# Reading a nanobody interface on SPT5, edit by edit

The target is the transcription elongation factor SPT5, possibly a single domain of it. SPT5 helps RNA polymerase II move along genes. The binder is a nanobody, a small single-domain antibody that reaches its target with three loops: CDR1, CDR2 and CDR3. Residues are numbered sequentially along each chain as shown.

Target sequence: GSSGSSGMSRGRGRRDNELIGQTVRISQGPYKGYIGVVKDATESTARVELHSTCQTISVDRQRLTTVGSRR

Starting nanobody: QVQLQESGGGLVQAGGSLRLSCAASGQTSSIDAMGWFRQAPGKEREFVALIDSRIDITYYADSVQGRFTISRDNAETTVYLQMNSLKPEDTAVYYCAARDKDGADSEEGYGYWGQGTQVTVSS

The two are predicted to dock like this:
Amino acid sequence: GSSGSSGMSRGRGRRDNELIGQTVRISQGPYKGYIGVVKDATESTARVELHSTCQTISVDRQRLTTVGSRR
Amino acid sequence: QVQLQESGGGLVQAGGSLRLSCAASGQTSSIDAMGWFRQAPGKEREFVALIDSRIDITYYADSVQGRFTISRDNAETTVYLQMNSLKPEDTAVYYCAARDKDGADSEEGYGYWGQGTQVTVSS
Repeated sequence: GSSGSSGMSRGRGRRDNELIGQTVRISQGPYKGYIGVVKDATESTARVELHSTCQTISVDRQRLTTVGSRR
Repeated sequence: QVQLQESGGGLVQAGGSLRLSCAASGQTSSIDAMGWFRQAPGKEREFVALIDSRIDITYYADSVQGRFTISRDNAETTVYLQMNSLKPEDTAVYYCAARDKDGADSEEGYGYWGQGTQVTVSS
């Protein structure tokens, strides 16, 4: 993103614009194997809307792997 | 704003079975998942099982896989843990826990806890 994250530092988890909107696969834990789009993210967590269920879940960011951002 | 009440604990012989229940009350519409943890005397609390009510999946710790089954009542926010082939090492206080939409999928993401129910497996 060109300039979307400027000015956000308020002592709560800051948004990570590089992750929001990306397609990710959950690689560990109870939701392993699900794929979805990141709808929101902080330093430690992400809200992922799952392709298969259209449900949004909160997962630890360390459990996410981005799925091929280009070809 | 969510209260959890466990029941069904007790004393059982090794190889036996026991069914735990966890009833949730209060503002339960915000609950994304419910699960079970356990703590034996002198040990750290450990994960046992969870069920996610939104997508109806279950997940188990390796130590209980194939012996324990988590389920829920669709008409109520009551969760069950069917424990089969019990072993003395399953002896612990079993806690029901719940997390809301903001809770991550780690133990720290569970914001609501019951008081615990004792399960004792004798040999």

The site on the target combines a loop, Gln28 to Tyr31, with strand residues that include Tyr34, Arg47, Leu50 and Gln55 to Asp60, plus Arg63 from a helix. Pro30 and Tyr31 offer a mostly greasy, partly aromatic surface. Arg47 and Arg63 are positively charged, and Asp60 is negatively charged.

Structures and outcomes alike are computed: each effect is a structure prediction model's judgment of the interface, and no experiment has confirmed any of them.

In the starting design, CDR2 covers the Pro30 and Tyr31 surface and reaches Gln55, while CDR3 deals with the charged residues. Each candidate is built from the best design so far and replaces it only if the model prefers it.

## Asp102Ser

What does the binder's Asp102 contribute from CDR3, and can a small polar serine stand in for it? In the starting design, Asp102 forms a salt bridge with the target's Arg47. The edit is predicted to impair binding, so the starting design remains the best design so far. The model finds no placement of Ser102 it can trust, so new contacts can't be read. A likely reason is charge: serine is neutral and cannot form a salt bridge with Arg47.

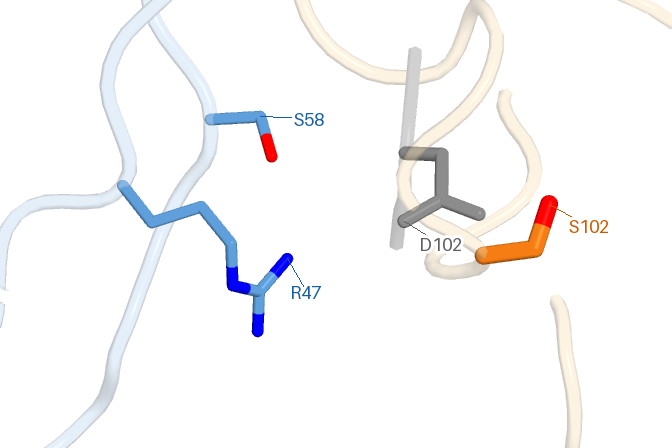
Close-up of Asp102Ser laid onto the earlier design's pose, with the old side chain gray, the new one orange, and the target's Arg47 and Ser58 blue. These views use one predicted model apiece and draw its polar contacts as dashes; the text goes by what most predictions agree on, which may be fewer bonds.

## Leu50Lys

Can the CDR2 position that rests against the target's Pro30 carry a charge? Leu50 makes a purely greasy contact there, and this edit replaces it with lysine. The candidate is disfavored by the calculation and is not carried forward. Where Lys50 would settle remains unclear in the model. The probable problem is polarity, since a charged side chain gains little from lying against proline.

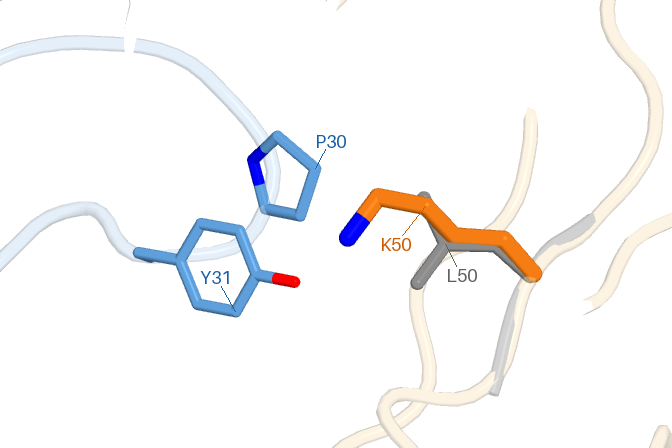
Close-up of Leu50Lys laid onto the earlier design's pose, with the target's Pro30 and Tyr31.

## Tyr59Val

Does the far end of CDR2 need a ring? Tyr59 lies across the target's Gly29 and Pro30, and valine would put a small branched side chain in its place. By the model, this candidate is less likely to bind, and the best design so far is unchanged. Its interface is not predicted firmly enough to list contacts for Val59. Valine is smaller and has no aromatic ring, so it probably covers less of this surface.

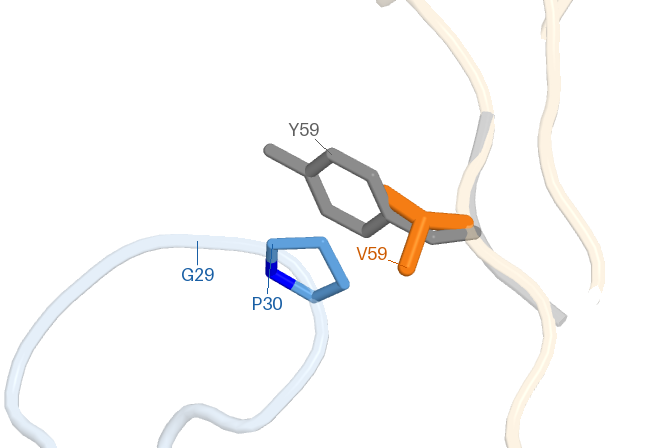
Close-up of Tyr59Val laid onto the earlier design's pose, with the target's Gly29 and Pro30.

## Arg54Met

Is Arg54, in CDR2, valuable for its length or for its polar end? It lies along the target's Gln55, and its side chain hydrogen-bonds to the backbone of Thr56. Methionine keeps much of the length but loses the charge. The edit is expected to reduce affinity, and the starting design still leads. No dependable position emerges for Met54. The lost hydrogen bond is a reasonable suspect, because methionine's side chain is a poor substitute for arginine's in that role.

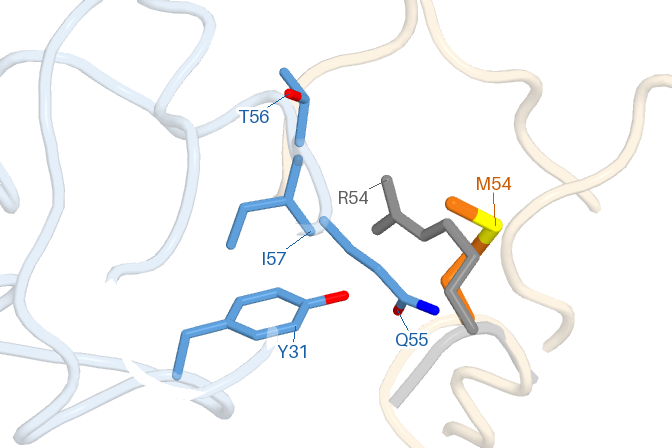
Close-up of Arg54Met, with the target's Tyr31, Gln55, Thr56 and Ile57.

## Asp102Arg

What if the residue facing the target's Arg47 has its charge reversed? Asp102 still forms its salt bridge there in the best design so far, and this edit makes it arginine. The calculation disfavors the candidate, which is set aside. Again, the model offers no reliable contacts for the new residue. Two positive charges would tend to repel each other, and together with the serine result this suggests that an acid suits position 102.

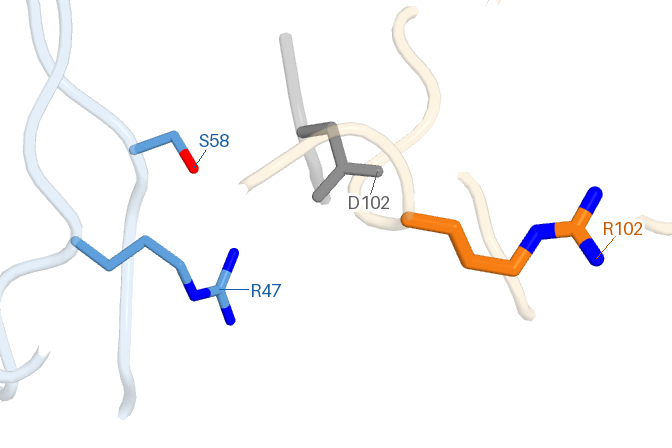
Close-up of Asp102Arg laid onto the earlier design's pose, with the target's Arg47 and Ser58.

## Ala104Gly

Can removing a single methyl group from CDR3 matter? Ala104 only grazes the target's Thr45, Ser58, Val59 and Asp60, and glycine has no side chain beyond a hydrogen. The edit is predicted to improve binding, and this candidate becomes the best design so far. Gly104 grazes the same four residues, but the neighboring Ser106 now hydrogen-bonds to Asp60. Less helpfully, the binder's Asp105 comes near Asp60, which is also acidic. Perhaps the smaller, more flexible glycine lets the loop settle better.

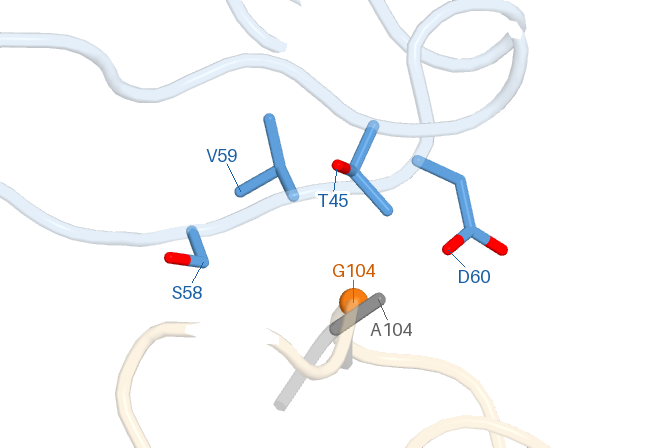
Close-up of Ala104Gly, with the target's Thr45, Ser58, Val59 and Asp60.

## Gly103Phe + Ser106Gly

What happens when CDR3 gains a large ring at one position and loses a hydroxyl at another? Gly103 has only slight contact with the target's Ser58, whereas Ser106 hydrogen-bonds to Asp60. This pair is predicted to impair binding severely, so the Ala104Gly design stays in the lead. Neither new residue has a placement worth interpreting. Phenylalanine's bulk and the loss of serine's hydrogen bond are both plausible causes, but the two edits came together and can't be separated.

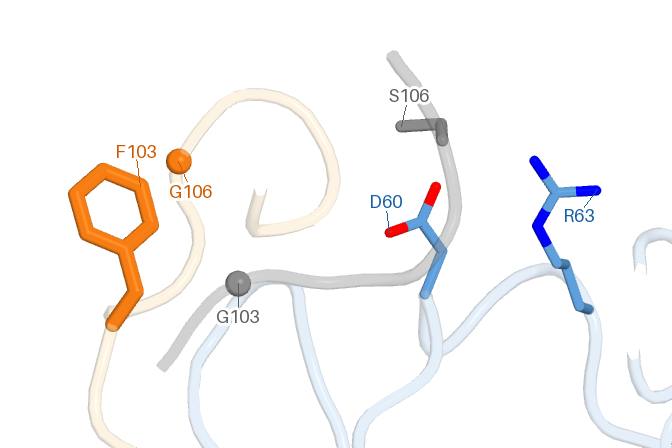
Close-up of Ser106Gly and Gly103Phe laid onto the earlier design's pose, with the target's Asp60 and Arg63.

## Leu50Met

Would a different greasy side chain suit position 50 in CDR2? Leu50 touches the target's Pro30, and methionine is longer, unbranched and still uncharged. The edit is favored by the calculation, and the candidate is carried forward as the best design so far. Met50 keeps the contact with Pro30, and Ile57 nearby now touches Pro30 as well. Methionine's flexible side chain may adapt better to this surface, while staying greasy where lysine would not.

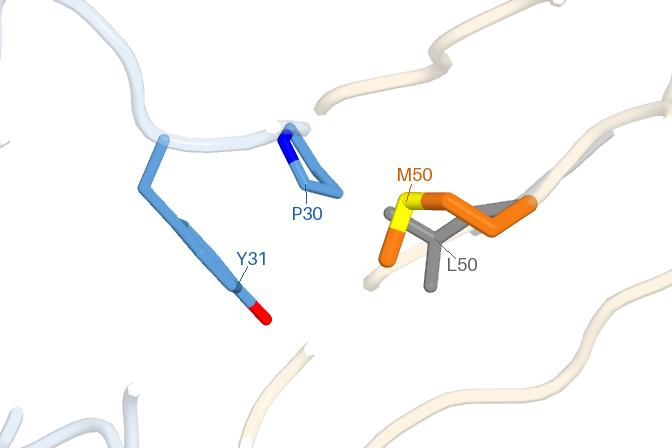
Close-up of Leu50Met, with the target's Pro30 and Tyr31.

## Asp105Trp

Could a big aromatic side chain do more than Asp105 in the middle of the CDR3 contact? Asp105 forms a salt bridge with the target's Arg63, hydrogen-bonds with the backbone of Asp60, and touches Pro30, Tyr31 and Val59. By the model, the tryptophan candidate is far less likely to bind, and it is dropped. Trp105 has no settled position to describe. Tryptophan is neutral and much larger, so it probably gives up the salt bridge and crowds the site.

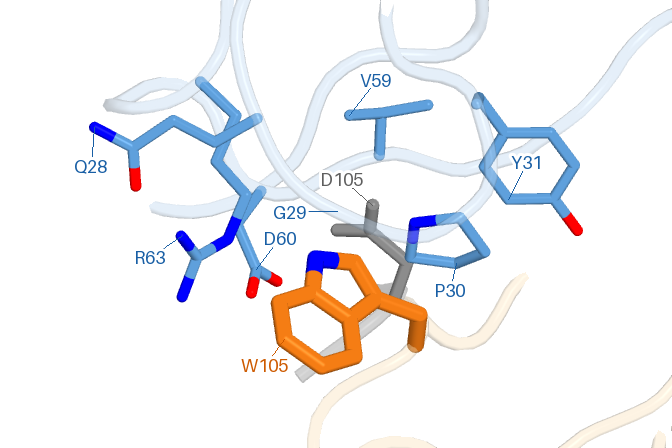
Close-up of Asp105Trp, with the target's Gln28, Gly29, Pro30, Tyr31, Val59, Asp60 and Arg63.

## Ile57Leu

Does it matter where a greasy CDR2 side chain branches? Ile57 lies against the target's Pro30, Tyr31 and Tyr34; leucine has the same size but a different shape. The edit is expected to enhance affinity, and this candidate becomes the best design so far. Leu57 retains Pro30 and Tyr31 but not Tyr34, which Ile55 now reaches instead, while Met50 adds contact with Tyr31. The new shape probably lets the three side chains share the greasy surface better.

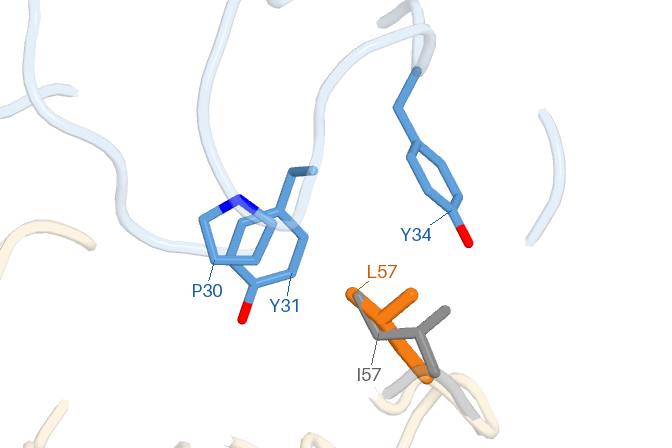
Close-up of Ile57Leu, with the target's Pro30, Tyr31 and Tyr34.

## Asp32Glu + Tyr59Phe

What comes of lengthening an acid in CDR1 while removing a hydroxyl in CDR2? Asp32 forms a salt bridge with the target's Arg47, and Tyr59 covers Gly29 and Pro30. The pair is predicted to improve binding, and it is carried forward. Both new residues keep their predecessors' contacts, so the contact pattern alone doesn't explain the gain. Glutamate's extra reach may help it meet Arg47, but this result doesn't show which edit matters.

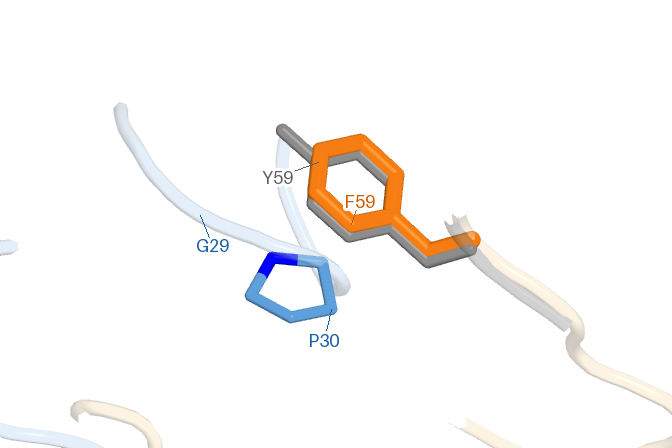
Close-up of Tyr59Phe, with the target's Gly29 and Pro30.

## Phe59Trp + Arg99His

Can position 59 take an even larger ring while CDR3 exchanges an arginine for histidine? Phe59 rests on the target's Gly29 and Pro30. Arg99 touches and hydrogen-bonds to Tyr31, and its side chain also hydrogen-bonds to the backbone of Ser58. This pair is strongly disfavored by the calculation, leaving the best design so far in place. The whole pose shifts: Trp59 holds no lasting contact with the target, and His99 only brushes Tyr31. Histidine is shorter than arginine and tryptophan bulkier than phenylalanine, but the blame can't be divided.

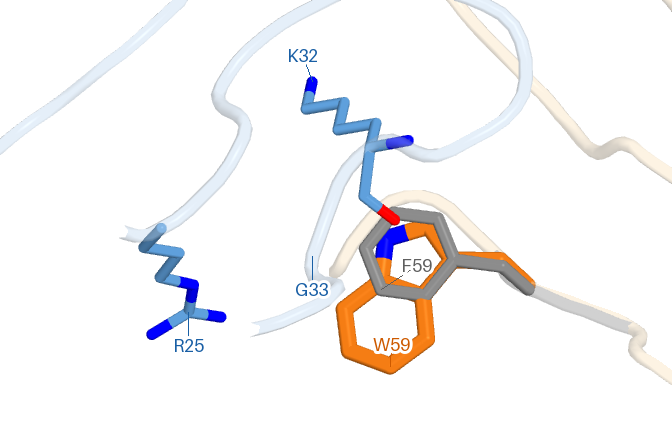
Close-up of Phe59Trp, with the old binder laid onto the new pose and the target's Arg25, Lys32 and Gly33.

## Asp105Glu

If the charge at position 105 is kept, is there room for a longer side chain? Asp105 still bridges to the target's Arg63, hydrogen-bonds to the backbone of Asp60, and touches Pro30, Tyr31 and Val59. The edit is predicted to impair binding, so aspartate stays. Glu105 keeps all of these contacts and even adds touching contact with Asp60, so the contacts don't explain the drop. The added length may simply fit less well.

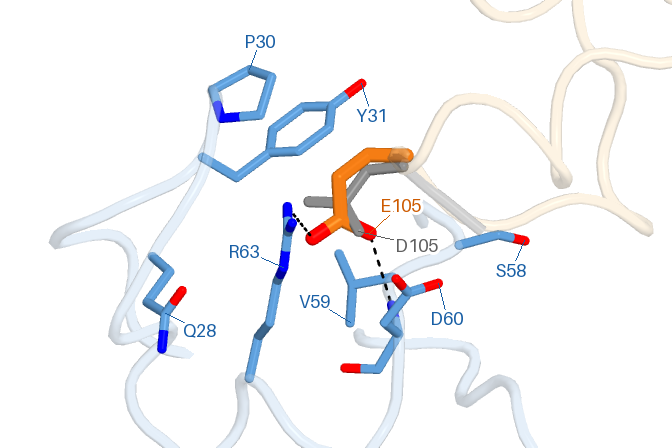
Close-up of Asp105Glu, with the target's Gln28, Pro30, Tyr31, Ser58, Val59, Asp60 and Arg63.

## Asp105Asn

And if the size at position 105 is kept but the charge removed? Asparagine is nearly the same shape as aspartate, yet neutral, and the residue it replaces is the one that bridges to the target's Arg63. The candidate is expected to have greatly reduced affinity and goes no further. The model gives no firm account of Asn105's contacts. Since size barely changes, the missing negative charge opposite Arg63 is the likeliest reason.

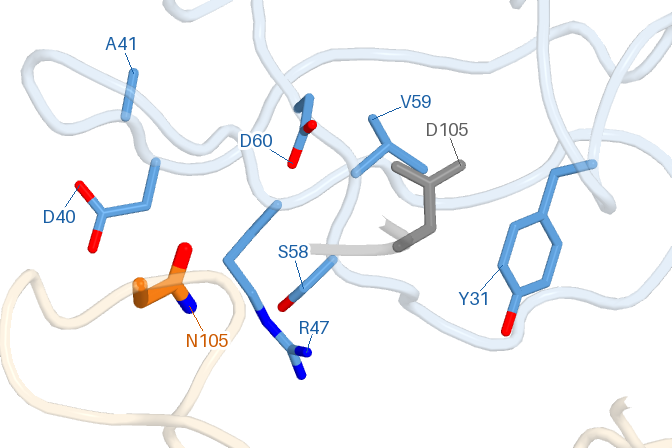
Close-up of Asp105Asn laid onto the earlier design's pose, with the target's Tyr31, Asp40, Ala41, Arg47, Ser58, Val59 and Asp60.

## Phe59Tyr

Does the hydroxyl at position 59 make a difference once Glu32 is in place? This edit returns Phe59, which covers the target's Gly29 and Pro30, to tyrosine. The calculation sees practically no difference, and phenylalanine is retained. Tyr59 touches the same two residues, so the ring itself probably does most of the work. The result also hints that the earlier paired gain owed more to Asp32Glu than to Tyr59Phe.

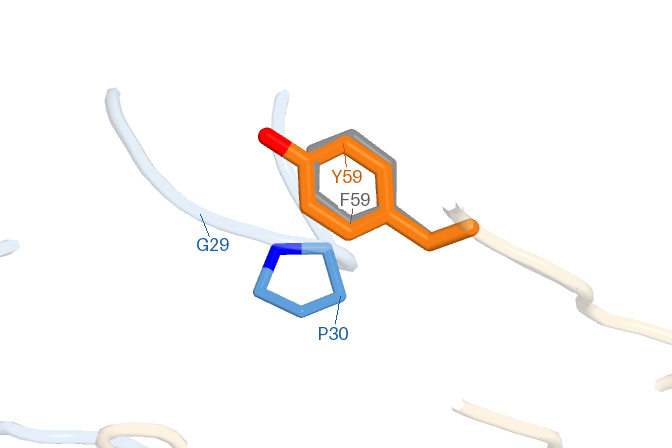
Close-up of Phe59Tyr, with the target's Gly29 and Pro30.

## Ile55Leu

Would leucine also serve at position 55, near the tip of CDR2? Ile55 is surrounded by the target's Tyr31, Tyr34, Leu50, Thr53 and Gln55. By the model, the edited candidate is about as likely to bind as the best design so far, which therefore stands. Leu55 gives up Tyr34 but keeps the other four, and Leu57 loses its touch on Pro30. Both side chains are greasy and equal in size, which may be why the swap is tolerated.

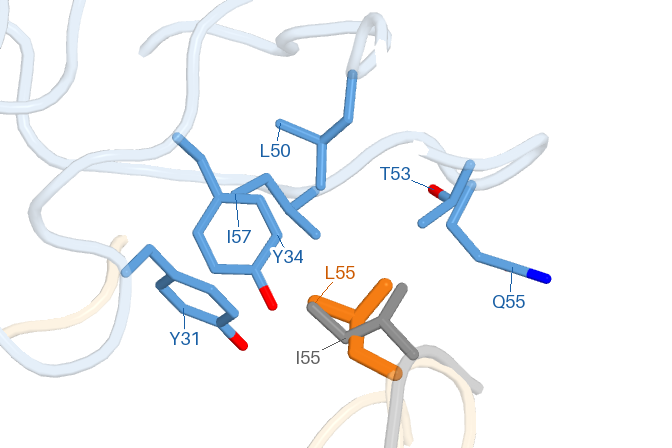
Close-up of Ile55Leu, with the target's Tyr31, Tyr34, Leu50, Thr53, Gln55 and Ile57.

## Ser106Asp

Can the CDR3 residue that hydrogen-bonds to the target's Asp60 be an acid itself? Ser106 makes that bond as a neutral side chain, and aspartate would bring a negative charge. The edit is predicted to impair binding by a large margin and is rejected. Asp106 holds no stable contact with the target. Elsewhere, Arg54 no longer touches Gln55, and Ile55 loses Leu50. Repulsion between the new acid and Asp60 is the likely cause.

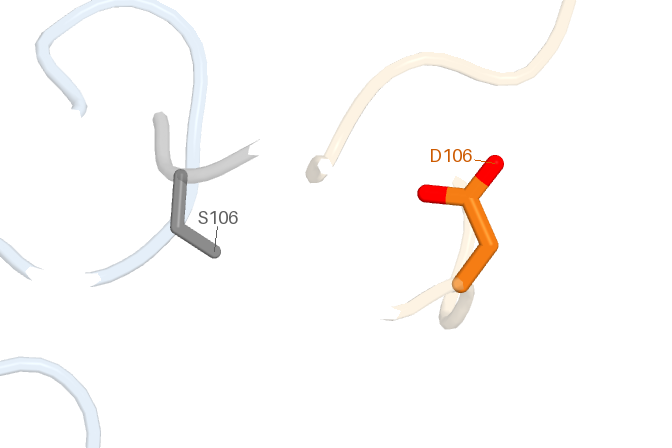
Close-up of Ser106Asp, with the old binder laid onto the new pose and no target residue close enough to be drawn.

## Glu32Asn

How much does the charge on Glu32 matter in CDR1? It forms the salt bridge with the target's Arg47, and asparagine is polar but neutral. The candidate is less likely to bind, by the model, so Glu32 remains. Asn32 makes no contact that persists. Without a negative charge, it cannot form the salt bridge with Arg47, which probably accounts for the loss.

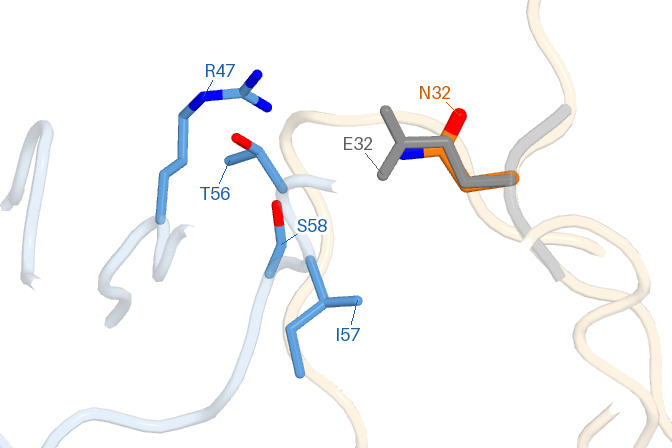
Close-up of Glu32Asn, with the target's Arg47, Thr56, Ile57 and Ser58.

## Glu32Thr

Could a smaller, branched polar residue hold the same place? Threonine here replaces Glu32 and its salt bridge with the target's Arg47. This edit, too, is disfavored by the calculation, and the best design so far is kept. Thr32 fails to maintain any contact with the target. Like asparagine, it is neutral, which again points to the missing charge.

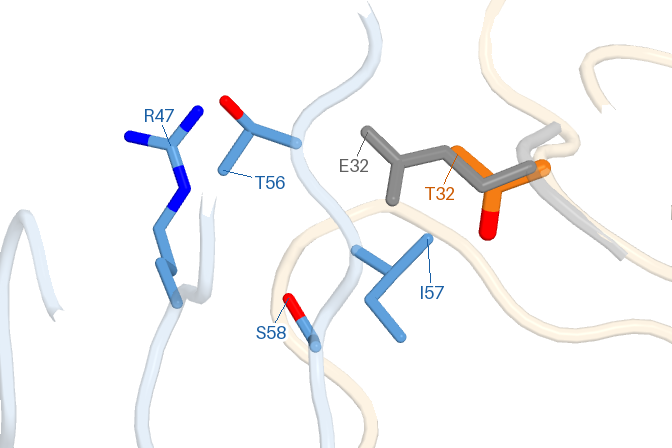
Close-up of Glu32Thr, with the target's Arg47, Thr56, Ile57 and Ser58.

## The overall best design

The overall best is the candidate that introduced Asp32Glu + Tyr59Phe, which also carries Ala104Gly, Leu50Met and Ile57Leu. The model strongly prefers it to the starting design and predicts its interface with confidence.

Final nanobody: QVQLQESGGGLVQAGGSLRLSCAASGQTSSIEAMGWFRQAPGKEREFVAMIDSRIDLTFYADSVQGRFTISRDNAETTVYLQMNSLKPEDTAVYYCAARDKDGGDSEEGYGYWGQGTQVTVSS

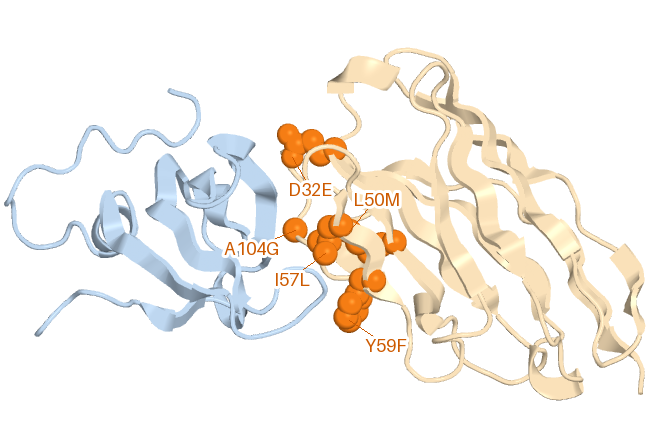
The whole final complex, with the target pale blue, the binder pale orange, and the side chains that differ from the start shown as orange spheres.

## What this target wants from a binder

Over the target's Pro30 and Tyr31, the predictions favor greasy CDR2 side chains: methionine at 50 and leucine at 57, with isoleucine or leucine about equal at 55. A charged lysine at 50 is best avoided. Position 59 favors a ring of moderate size over Gly29 and Pro30. Phenylalanine and tyrosine score alike and valine does worse, while tryptophan was tried only alongside Arg99His, so its own effect is unknown.

Opposite Arg47, the predictions favor an acid at 32, probably glutamate over aspartate, and disfavor neutral replacements. An acid was also preferred at 102 in the starting design, though in the final one only Glu32 is seen bridging to Arg47. Arg54 is worth keeping for its hydrogen bond to the backbone of Thr56.

Position 105 is the most exacting. Aspartate faces Arg63 there, and the predictions disfavor losing its charge, adding bulk or even lengthening it slightly. Next to it, a neutral serine at 106 suits Asp60, while another acid is strongly disfavored. Glycine at 104 appears to help CDR3 settle. The cases against glycine at 106, phenylalanine at 103 and histidine at 99 remain unproven, because each was tried only as part of a pair.